# Editing a minibinder at the surface of EthD

The target was the ethyl tert-butyl ether degradation protein EthD from Paraglaciecola.

Target sequence: MENVKLVVLYPQPLDKAQFERDYVLHLDMFQQALSIPKTDELPYTVTKFVAVGDEIPKYYQMFSMFFSSMNALQKTLTSKEMQTVASDAVRISSGGAPSILIGIDG

Starting binder: MEEKEELAAEFAEAILGFLESGEDFDLEEFYRENLSGVDPQEVLNSFIIEFAIYLEYYEENDPEKAEKLEKAYKKVLKFFFDLIENQ

Here is the predicted structure of the unmutated complex.
Amino acid sequence: MENVKLVVLYPQPLDKAQFERDYVLHLDMFQQALSIPKTDELPYTVTKFVAVGDEIPKYYQMFSMFFSSMNALQKTLTSKEMQTVASDAVRISSGGAPSILIGIDG
Amino acid sequence: MEEKEELAAEFAEAILGFLESGEDFDLEEFYRENLSGVDPQEVLNSFIIEFAIYLEYYEENDPEKAEKLEKAYKKVLKFFFDLIENQ
């Protein structure tokens, strides 16, 4: 059984405050779509990237979620609810389309 | 560099165009003839992003077409997931 990750990278938004407000609602939509309970142990992490020195990082935020298999990820991505989530991710990502990556832990 | 990503995006757009038309489309044959030299994960990633844009538009403007596109989307995703797993 392979450990599979869905990773979404968001470029720097045009308006960070607006993105943060939008992302709160986006995560709620995501949690609803996957029936994820609002508990202490979430199956995903959200990472905000920090500047090193004077340079602004290419990406502002990373979403990362573990799936038990490729099949589980495929079923998630084909659901109607997740299609709506994907559209919302594109809408809120004012700095450009998010990058979607599928990874397998080595 | 950008040429590989541009090629993947072109193929993703072509697949979406076939789905949008509603005509029969042999995805396996299309892939064999056009995509065999292209990374299927790059095509899939471009397809997911571009489909999200199409779905948003059609849900507002033609919900019946949106429903047809959703069914076709599931078939396309399954095809590419199978390819990725068998690499």

All structures and changes in binding described here were computed, and none was measured in the lab.

## Helices 3 and 4 against the target

The first step made two edits, Glu70Asp and Lys78Glu, in helix 4 of the starting binder, which served as the template. Glu70 had formed a salt bridge with the target's Lys80, while Lys78 only grazed target Gln74. Predicted affinity was neither raised nor lowered, and the template stayed. The shorter Asp70 gave up the bridge and hydrogen-bonded to target Gln83, perhaps an even trade, and Glu78 remained peripheral.

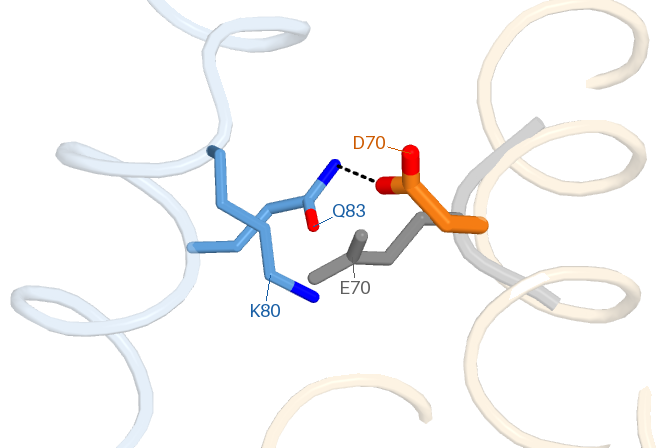
Glu70Asp near target Lys80 and Gln83, with the old side chain in gray, the new one in orange and target residues in blue. These views use one predicted model apiece and draw its polar contacts as dashes; only those that persist from model to model count as bonds in the text.

Next came Gln41Arg and Leu77Asp. Gln41 had packed on target Ile102 and hydrogen-bonded to its backbone, and the binder's Leu77 had rested on the target's own Leu77 and Thr78. Predicted recognition was poorer than the template's, and the pair was dropped. The variant had no reliable placement on the target. Pressing a carboxylate against a leucine is a plausible cost, though the arginine could also have contributed.

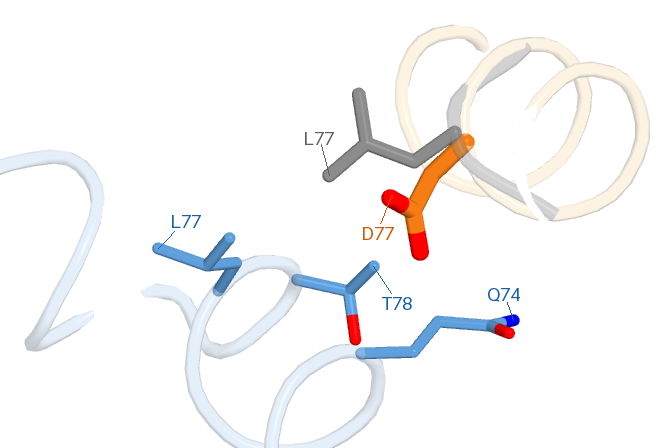
Leu77Asp, laid onto the earlier design's pose, with target Gln74, Leu77 and Thr78.

Ala52Gly and Glu56Asn both fell in helix 3, where Ala52 had packed on target Ala86 and Ser87, and Glu56 had brushed Ser87. This variant was modelled as a worse binder and set aside. Its position was too uncertain to read contacts from, but glycine and asparagine both favor helices less than the residues they replaced.

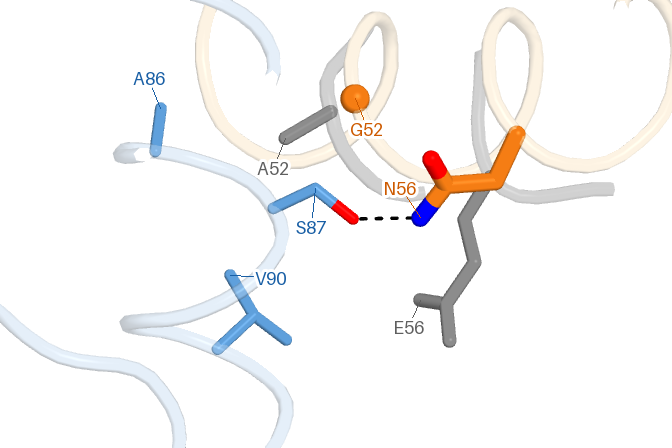
Ala52Gly and Glu56Asn with target Ala86, Ser87 and Val90.

The following step combined Ile48Val and Phe81Tyr. Ile48 had leaned on target Ile100, and Phe81 had filled a largely hydrophobic patch of target Met70, Leu73, Gln74, Leu77 and Ile102. With these edits, binding was expected to weaken, so neither was kept. Again no dependable pose emerged. The tyrosine hydroxyl may have been unwelcome in the patch, or valine too short to cover Ile100.

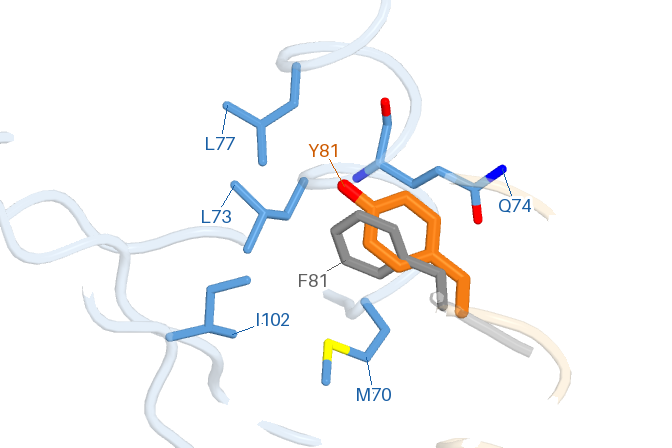
Phe81Tyr, laid onto the earlier design's pose, among target Met70, Leu73, Gln74, Leu77 and Ile102.

Ala52Gly then returned with Phe81Leu, removing the methyl beside target Ala86 and Ser87 and the ring in the hydrophobic patch. On this prediction, binding was no different, and the template stood. Gly52 made no lasting contact, Leu81 reached only target Leu73 and Gln74, and binder Ile49 exchanged target Ile100 for Ala97. The contacts did not explain why this thinner packing was tolerated.

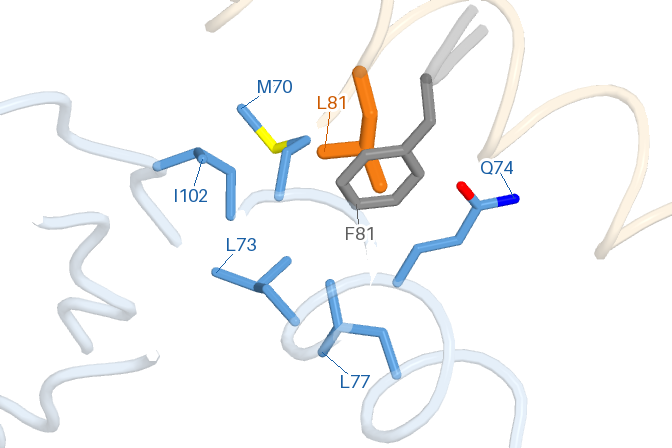
Phe81Leu with target Met70, Leu73, Gln74, Leu77 and Ile102.

Phe51Ala and Lys78Ser shortened side chains that had only skimmed target Gln83 and Gln74, respectively. Computed affinity stayed level, and the edits were not adopted. Ala51 lost touch with the target while Ser78 still grazed Gln74, suggesting that neither original side chain had contributed much.

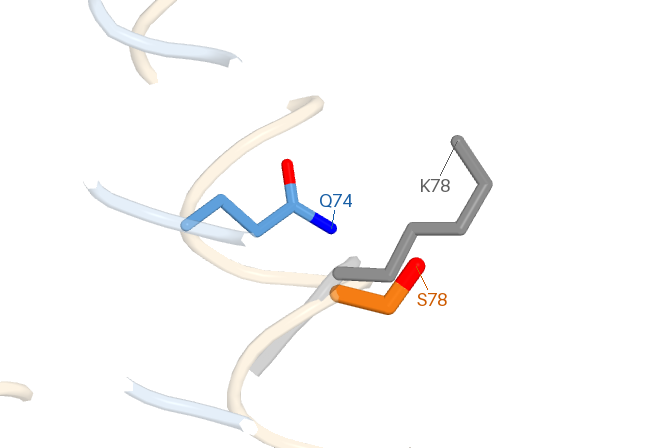
Lys78Ser beside target Gln74.

Ala52Ser and Leu55Val altered the residues lying on target Ala86 and Ser87 and on target Gln83. Predicted recognition equalled that of the template, which was retained. Ser52 kept alanine's partners, probably because it is also small, while Val55 nearly lost Gln83. Elsewhere, binder Asn45 picked up target Ser99, and Ile49 let go of target Ile100.

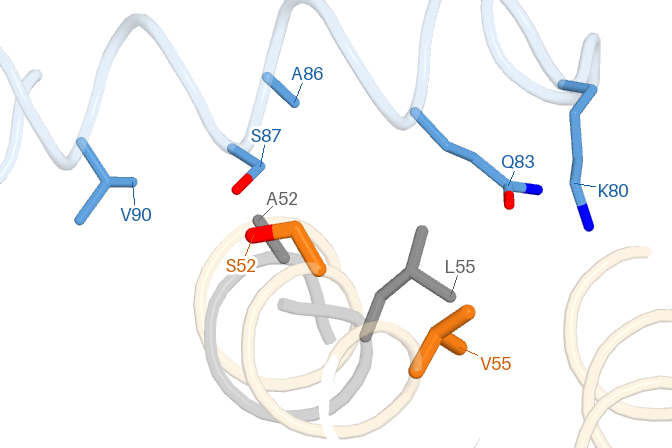
Ala52Ser and Leu55Val facing target Lys80, Gln83, Ala86, Ser87 and Val90.

## The strand at Ile100 and the helix around Thr78

The next edits were Asn45Ser and Lys74Glu. Asn45 had packed on target Ile100 and hydrogen-bonded to its backbone, and Lys74 had lain against target Thr78. The variant was predicted to be a better binder and became the template. Both new residues kept the same contacts, so the cause was not evident. Serine may have made the backbone bond more compactly, or glutamate may have suited a surface near target Lys80.

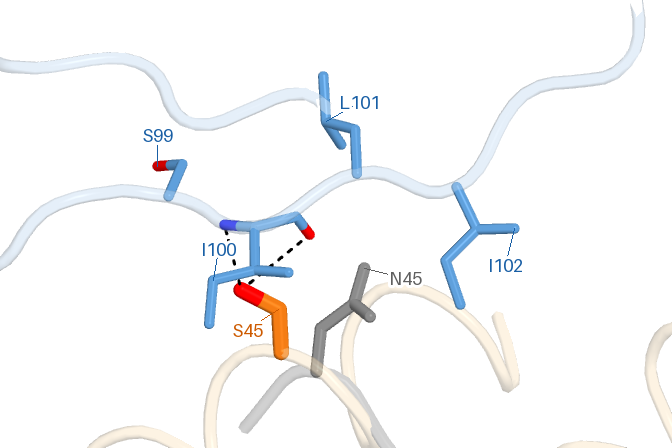
Asn45Ser along target Ser99, Ile100, Leu101 and Ile102.

Ile48Glu and Glu59Met changed the residue covering target Ile100 and another that had formed a salt bridge with target Lys80. Modelled binding weakened, and both were discarded. Glu48 still lay on Ile100 and Met59 made no stable contact, although binder Ile49 gained target Ala97 and binder Leu77 gained target Gln74. A charge on a hydrophobic surface, the missing bridge, or both could account for the loss.

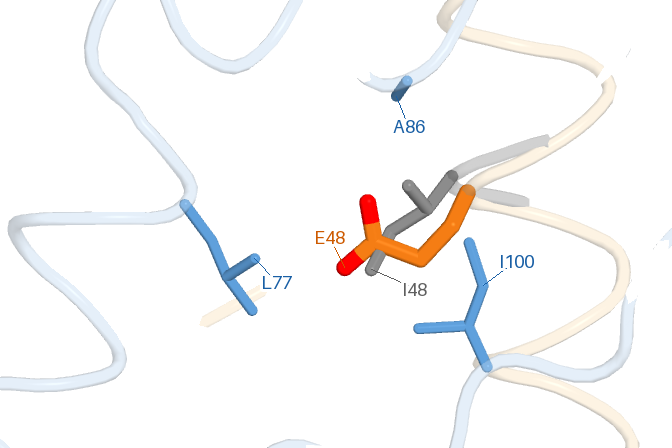
Ile48Glu with target Leu77, Ala86 and Ile100.

Glu70Gln was then paired with Phe81Leu, replacing the glutamate that bridged to target Lys80 and the ring in the patch around target Leu73. The prediction was for stronger binding, and both edits entered the template. Gln70 hydrogen-bonded to the backbone of target Thr78, which an amide can do as a donor, and Leu81 kept the patch apart from target Leu77. Binder Lys78 settled on target Gln74 and Glu85 on target Ile104, while binder Leu77 left target Thr78. Helix 4 may have seated differently, but neither edit could be credited alone.

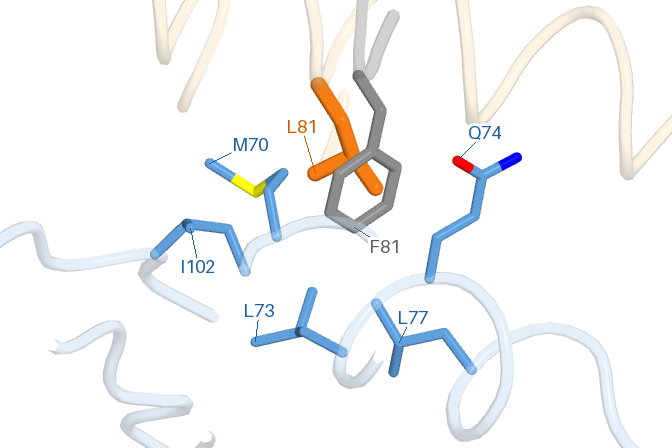
Phe81Leu in the patch of target Met70, Leu73, Gln74, Leu77 and Ile102.

## Around Ser87, Thr78 and Met70

Glu56Thr and Gln70His each replaced a hydrogen-bonding residue: Glu56 had by now bonded to target Ser87, and Gln70 to the Thr78 backbone. Predicted affinity neither rose nor fell, leaving the template in place. His70 preserved the backbone bond, so another donor could apparently serve. Thr56 merely brushed target Gln83 and Ser87, hinting that the Ser87 bond was dispensable.

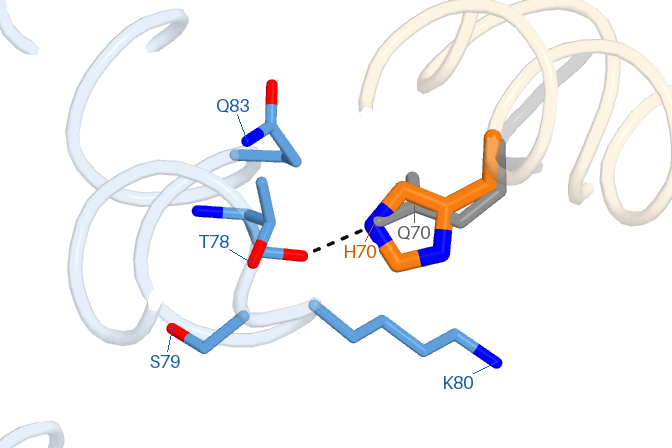
Gln70His near target Thr78, Ser79, Lys80 and Gln83.

In the Glu56Lys and Leu77Met step, the old glutamate had bonded to target Ser87 and the old leucine had packed on target Gln74 and Leu77. Computed recognition matched the template's, and neither edit went forward. Lys56 made only glancing contact with Ser87. Met77 covered target Leu77 and Thr78, as might be expected of another nonpolar side chain.

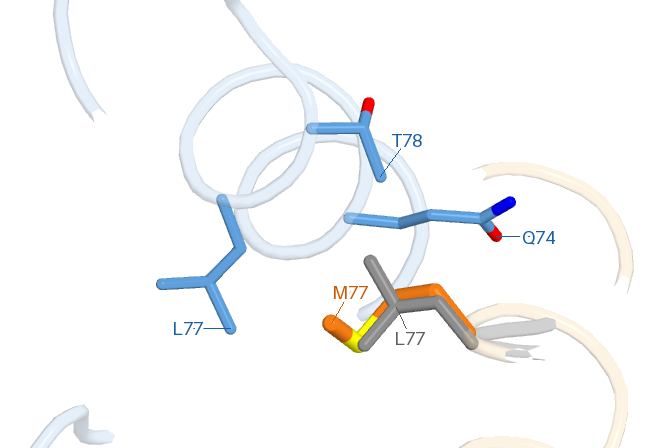
Leu77Met against target Gln74, Leu77 and Thr78.

Phe51His and Glu85Arg followed. Phe51 had come to pack on target Gln83, and Glu85 had lain on target Met70 and Ile104, close to the like charge of target Glu2. The variant was predicted to bind about as well as the template and was not taken up. His51 hydrogen-bonded to Gln83, and Arg85 bridged to Glu2 while keeping the packing, but binder Ile49 lost target Ile100. The new polar pairs may have gained little over contact with water.

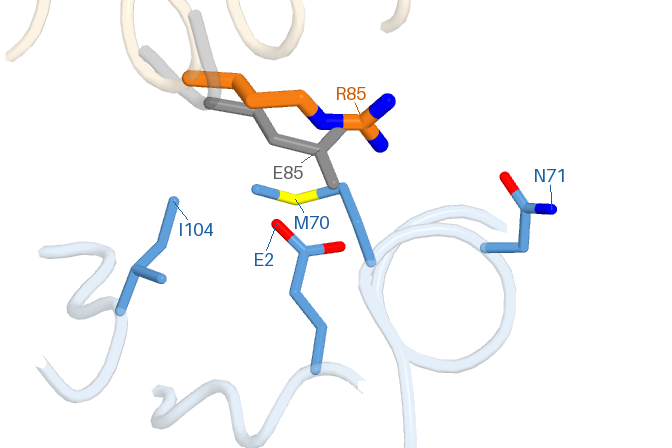
Glu85Arg with target Glu2, Met70, Asn71 and Ile104.

## Val90, Pro98 and the strand edge

Ile49Asn came with Glu56Pro. Ile49 had packed on target Val90, Pro98 and Ile100, and Glu56 had bonded to target Ser87. Binding was expected to persist unchanged, so the template did too. Asn49 touched target Val90 and Ala97 and hydrogen-bonded to the Pro98 backbone, while Pro56 hardly reached Ser87. Among other shifts, binder Ala52 gained a backbone bond to Ser87 and Ile53 packed on Val90. Proline disrupts helices and may have offset these gains.

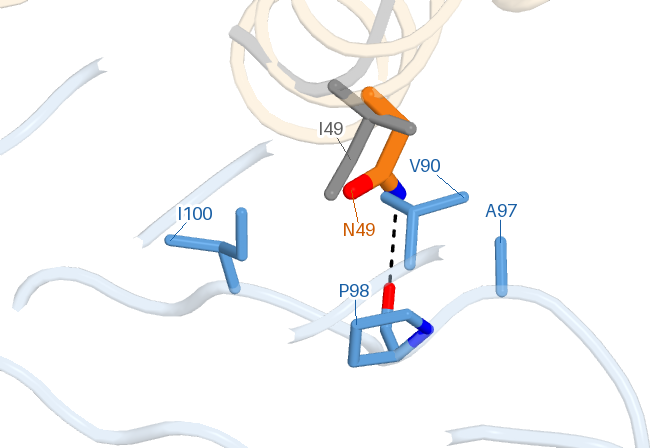
Ile49Asn with target Val90, Ala97, Pro98 and Ile100.

Ile49Asn was tried again with Leu19Ile, pairing the position on target Val90, Pro98 and Ile100 with a helix 1 residue that had no regular target contact. On this prediction, binding was stronger, and the variant became the template. Asn49 again packed on Val90 and bonded to the Pro98 backbone, and binder Ile53 rested on Val90. That bond, now without the proline, was a likely reason, though Ile19 could have acted indirectly from outside the interface.

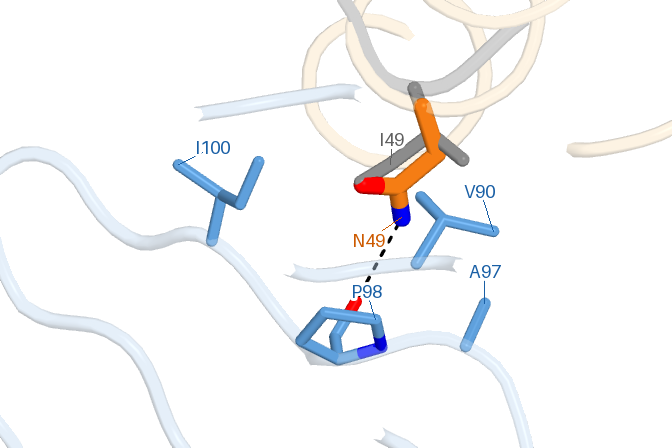
Ile49Asn beside target Val90, Ala97, Pro98 and Ile100.

Gln41Asn and Glu56Pro replaced the residues bonded to the target's Ile102 backbone and to its Ser87. Predicted affinity was lowered, and the pair was left behind. Asn41 kept both bond and packing. Pro56 only grazed Ser87, although binder Ala52 bonded to it through the backbone and Gln70 bonded to target Gln83. A cost from proline would fit both of its appearances, but the shorter Asn41 might also have strained the fit.

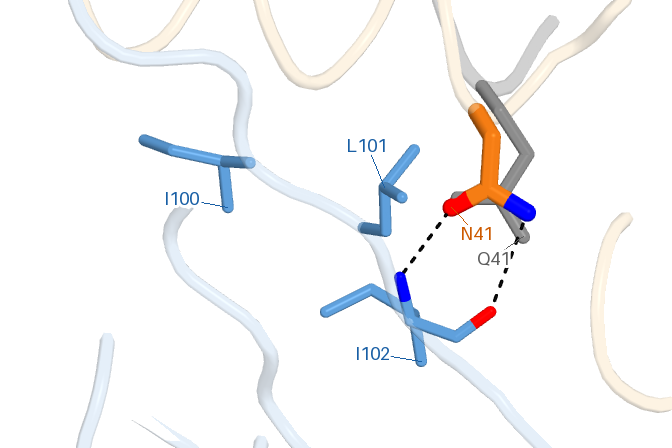
Gln41Asn along target Ile100, Leu101 and Ile102.

Ser45Ala and Ile53Lys came next. Ser45 had packed on target Ile100 and bonded to its backbone, and Ile53 had covered target Val90. Modelled recognition was far poorer, and the template was kept. Ala45 still touched Ile100 but had no hydroxyl for the bond, and Lys53 scarcely met Val90. The large drop probably reflected the lost backbone bond, the lost hydrophobic cover, or both.

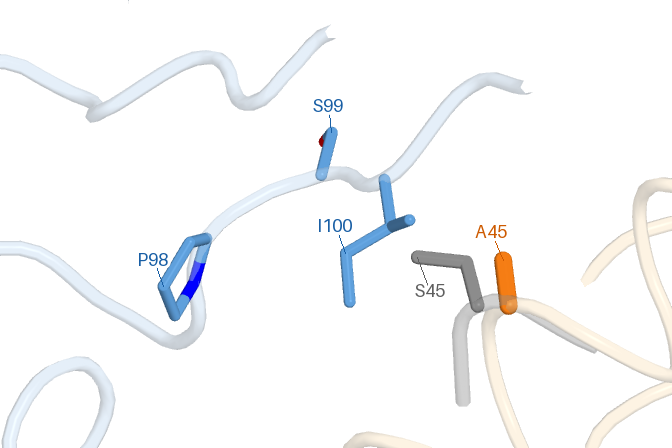
Ser45Ala with target Pro98, Ser99 and Ile100.

## The surface at target Leu77

Ser36Lys changed a loop residue with no sustained target contact, while Leu77Val shortened the side chain on target Gln74 and Leu77. The variant was computed to be as good a binder as the template, which stayed. Lys36 remained clear of the target. Val77 packed on target Leu77 and Thr78, and binder Ile48 also reached target Leu77, perhaps compensating for the smaller residue.

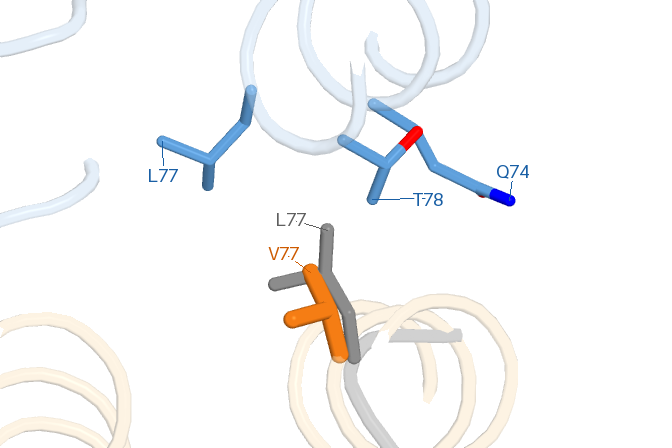
Leu77Val with target Gln74, Leu77 and Thr78.

Leu77Val was also combined with Pro40Ile. The leucine had lain on target Gln74 and Leu77, while Pro40, in helix 3, had no persistent target contact. Binding was predicted to strengthen, and both edits were carried forward. Val77 and Ile48 made the same contacts as in the previous step, and Ile40 stayed off the target, so contacts did not explain the difference. Replacing the proline may have adjusted helix 3 near Gln41.

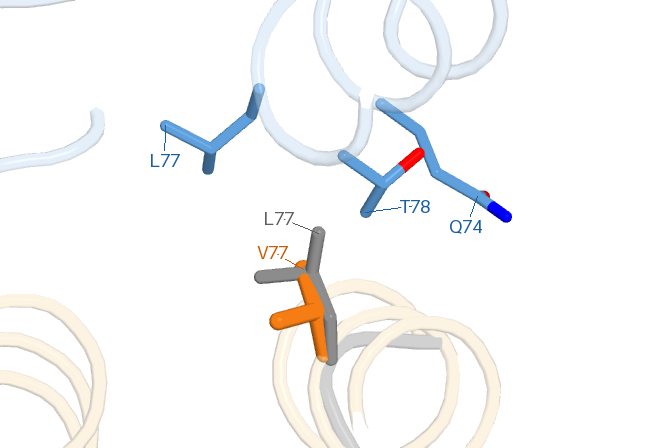
Leu77Val against target Gln74, Leu77 and Thr78.

## What the target wants

That last template was the best design overall, predicted to bind far better than the start and with a confidently modelled interface. It carried Leu19Ile, Pro40Ile, Asn45Ser, Ile49Asn, Glu70Gln, Lys74Glu, Leu77Val and Phe81Leu.

Final binder: MEEKEELAAEFAEAILGFIESGEDFDLEEFYRENLSGVDIQEVLSSFINEFAIYLEYYEENDPEKAEKLQKAYEKVVKFFLDLIENQ

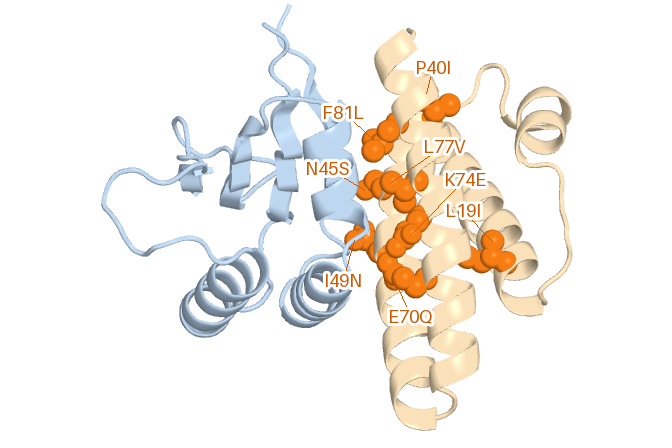
The final complex, with the target in pale blue, the binder in pale orange and side chains that differ from the start as orange spheres.

The predictions favored polar side chains on helix 3 that bond to the target's backbone: Gln41 to Ile102, Ser45 to Ile100 and Asn49 to Pro98. On helix 4, a donor at 70, glutamine or histidine, did the same for target Thr78.

Around these bonds, they favored nonpolar packing: Ile48 on target Leu77 and Ile100, Ile53 on target Val90, a valine or similar residue at 77 on target Leu77 and Thr78, and Leu81 in the patch of target Met70, Leu73 and Ile102. A small residue at 52 fitted against target Ala86 and Ser87, while binder positions 51, 78 and 85 tolerated varied chemistry.

Since edits came in pairs, the warnings are inferences. The predictions argued against charges at binder positions 48, 53 and 77, tyrosine at 81, proline at 56, and losing the hydrogen bond at 45.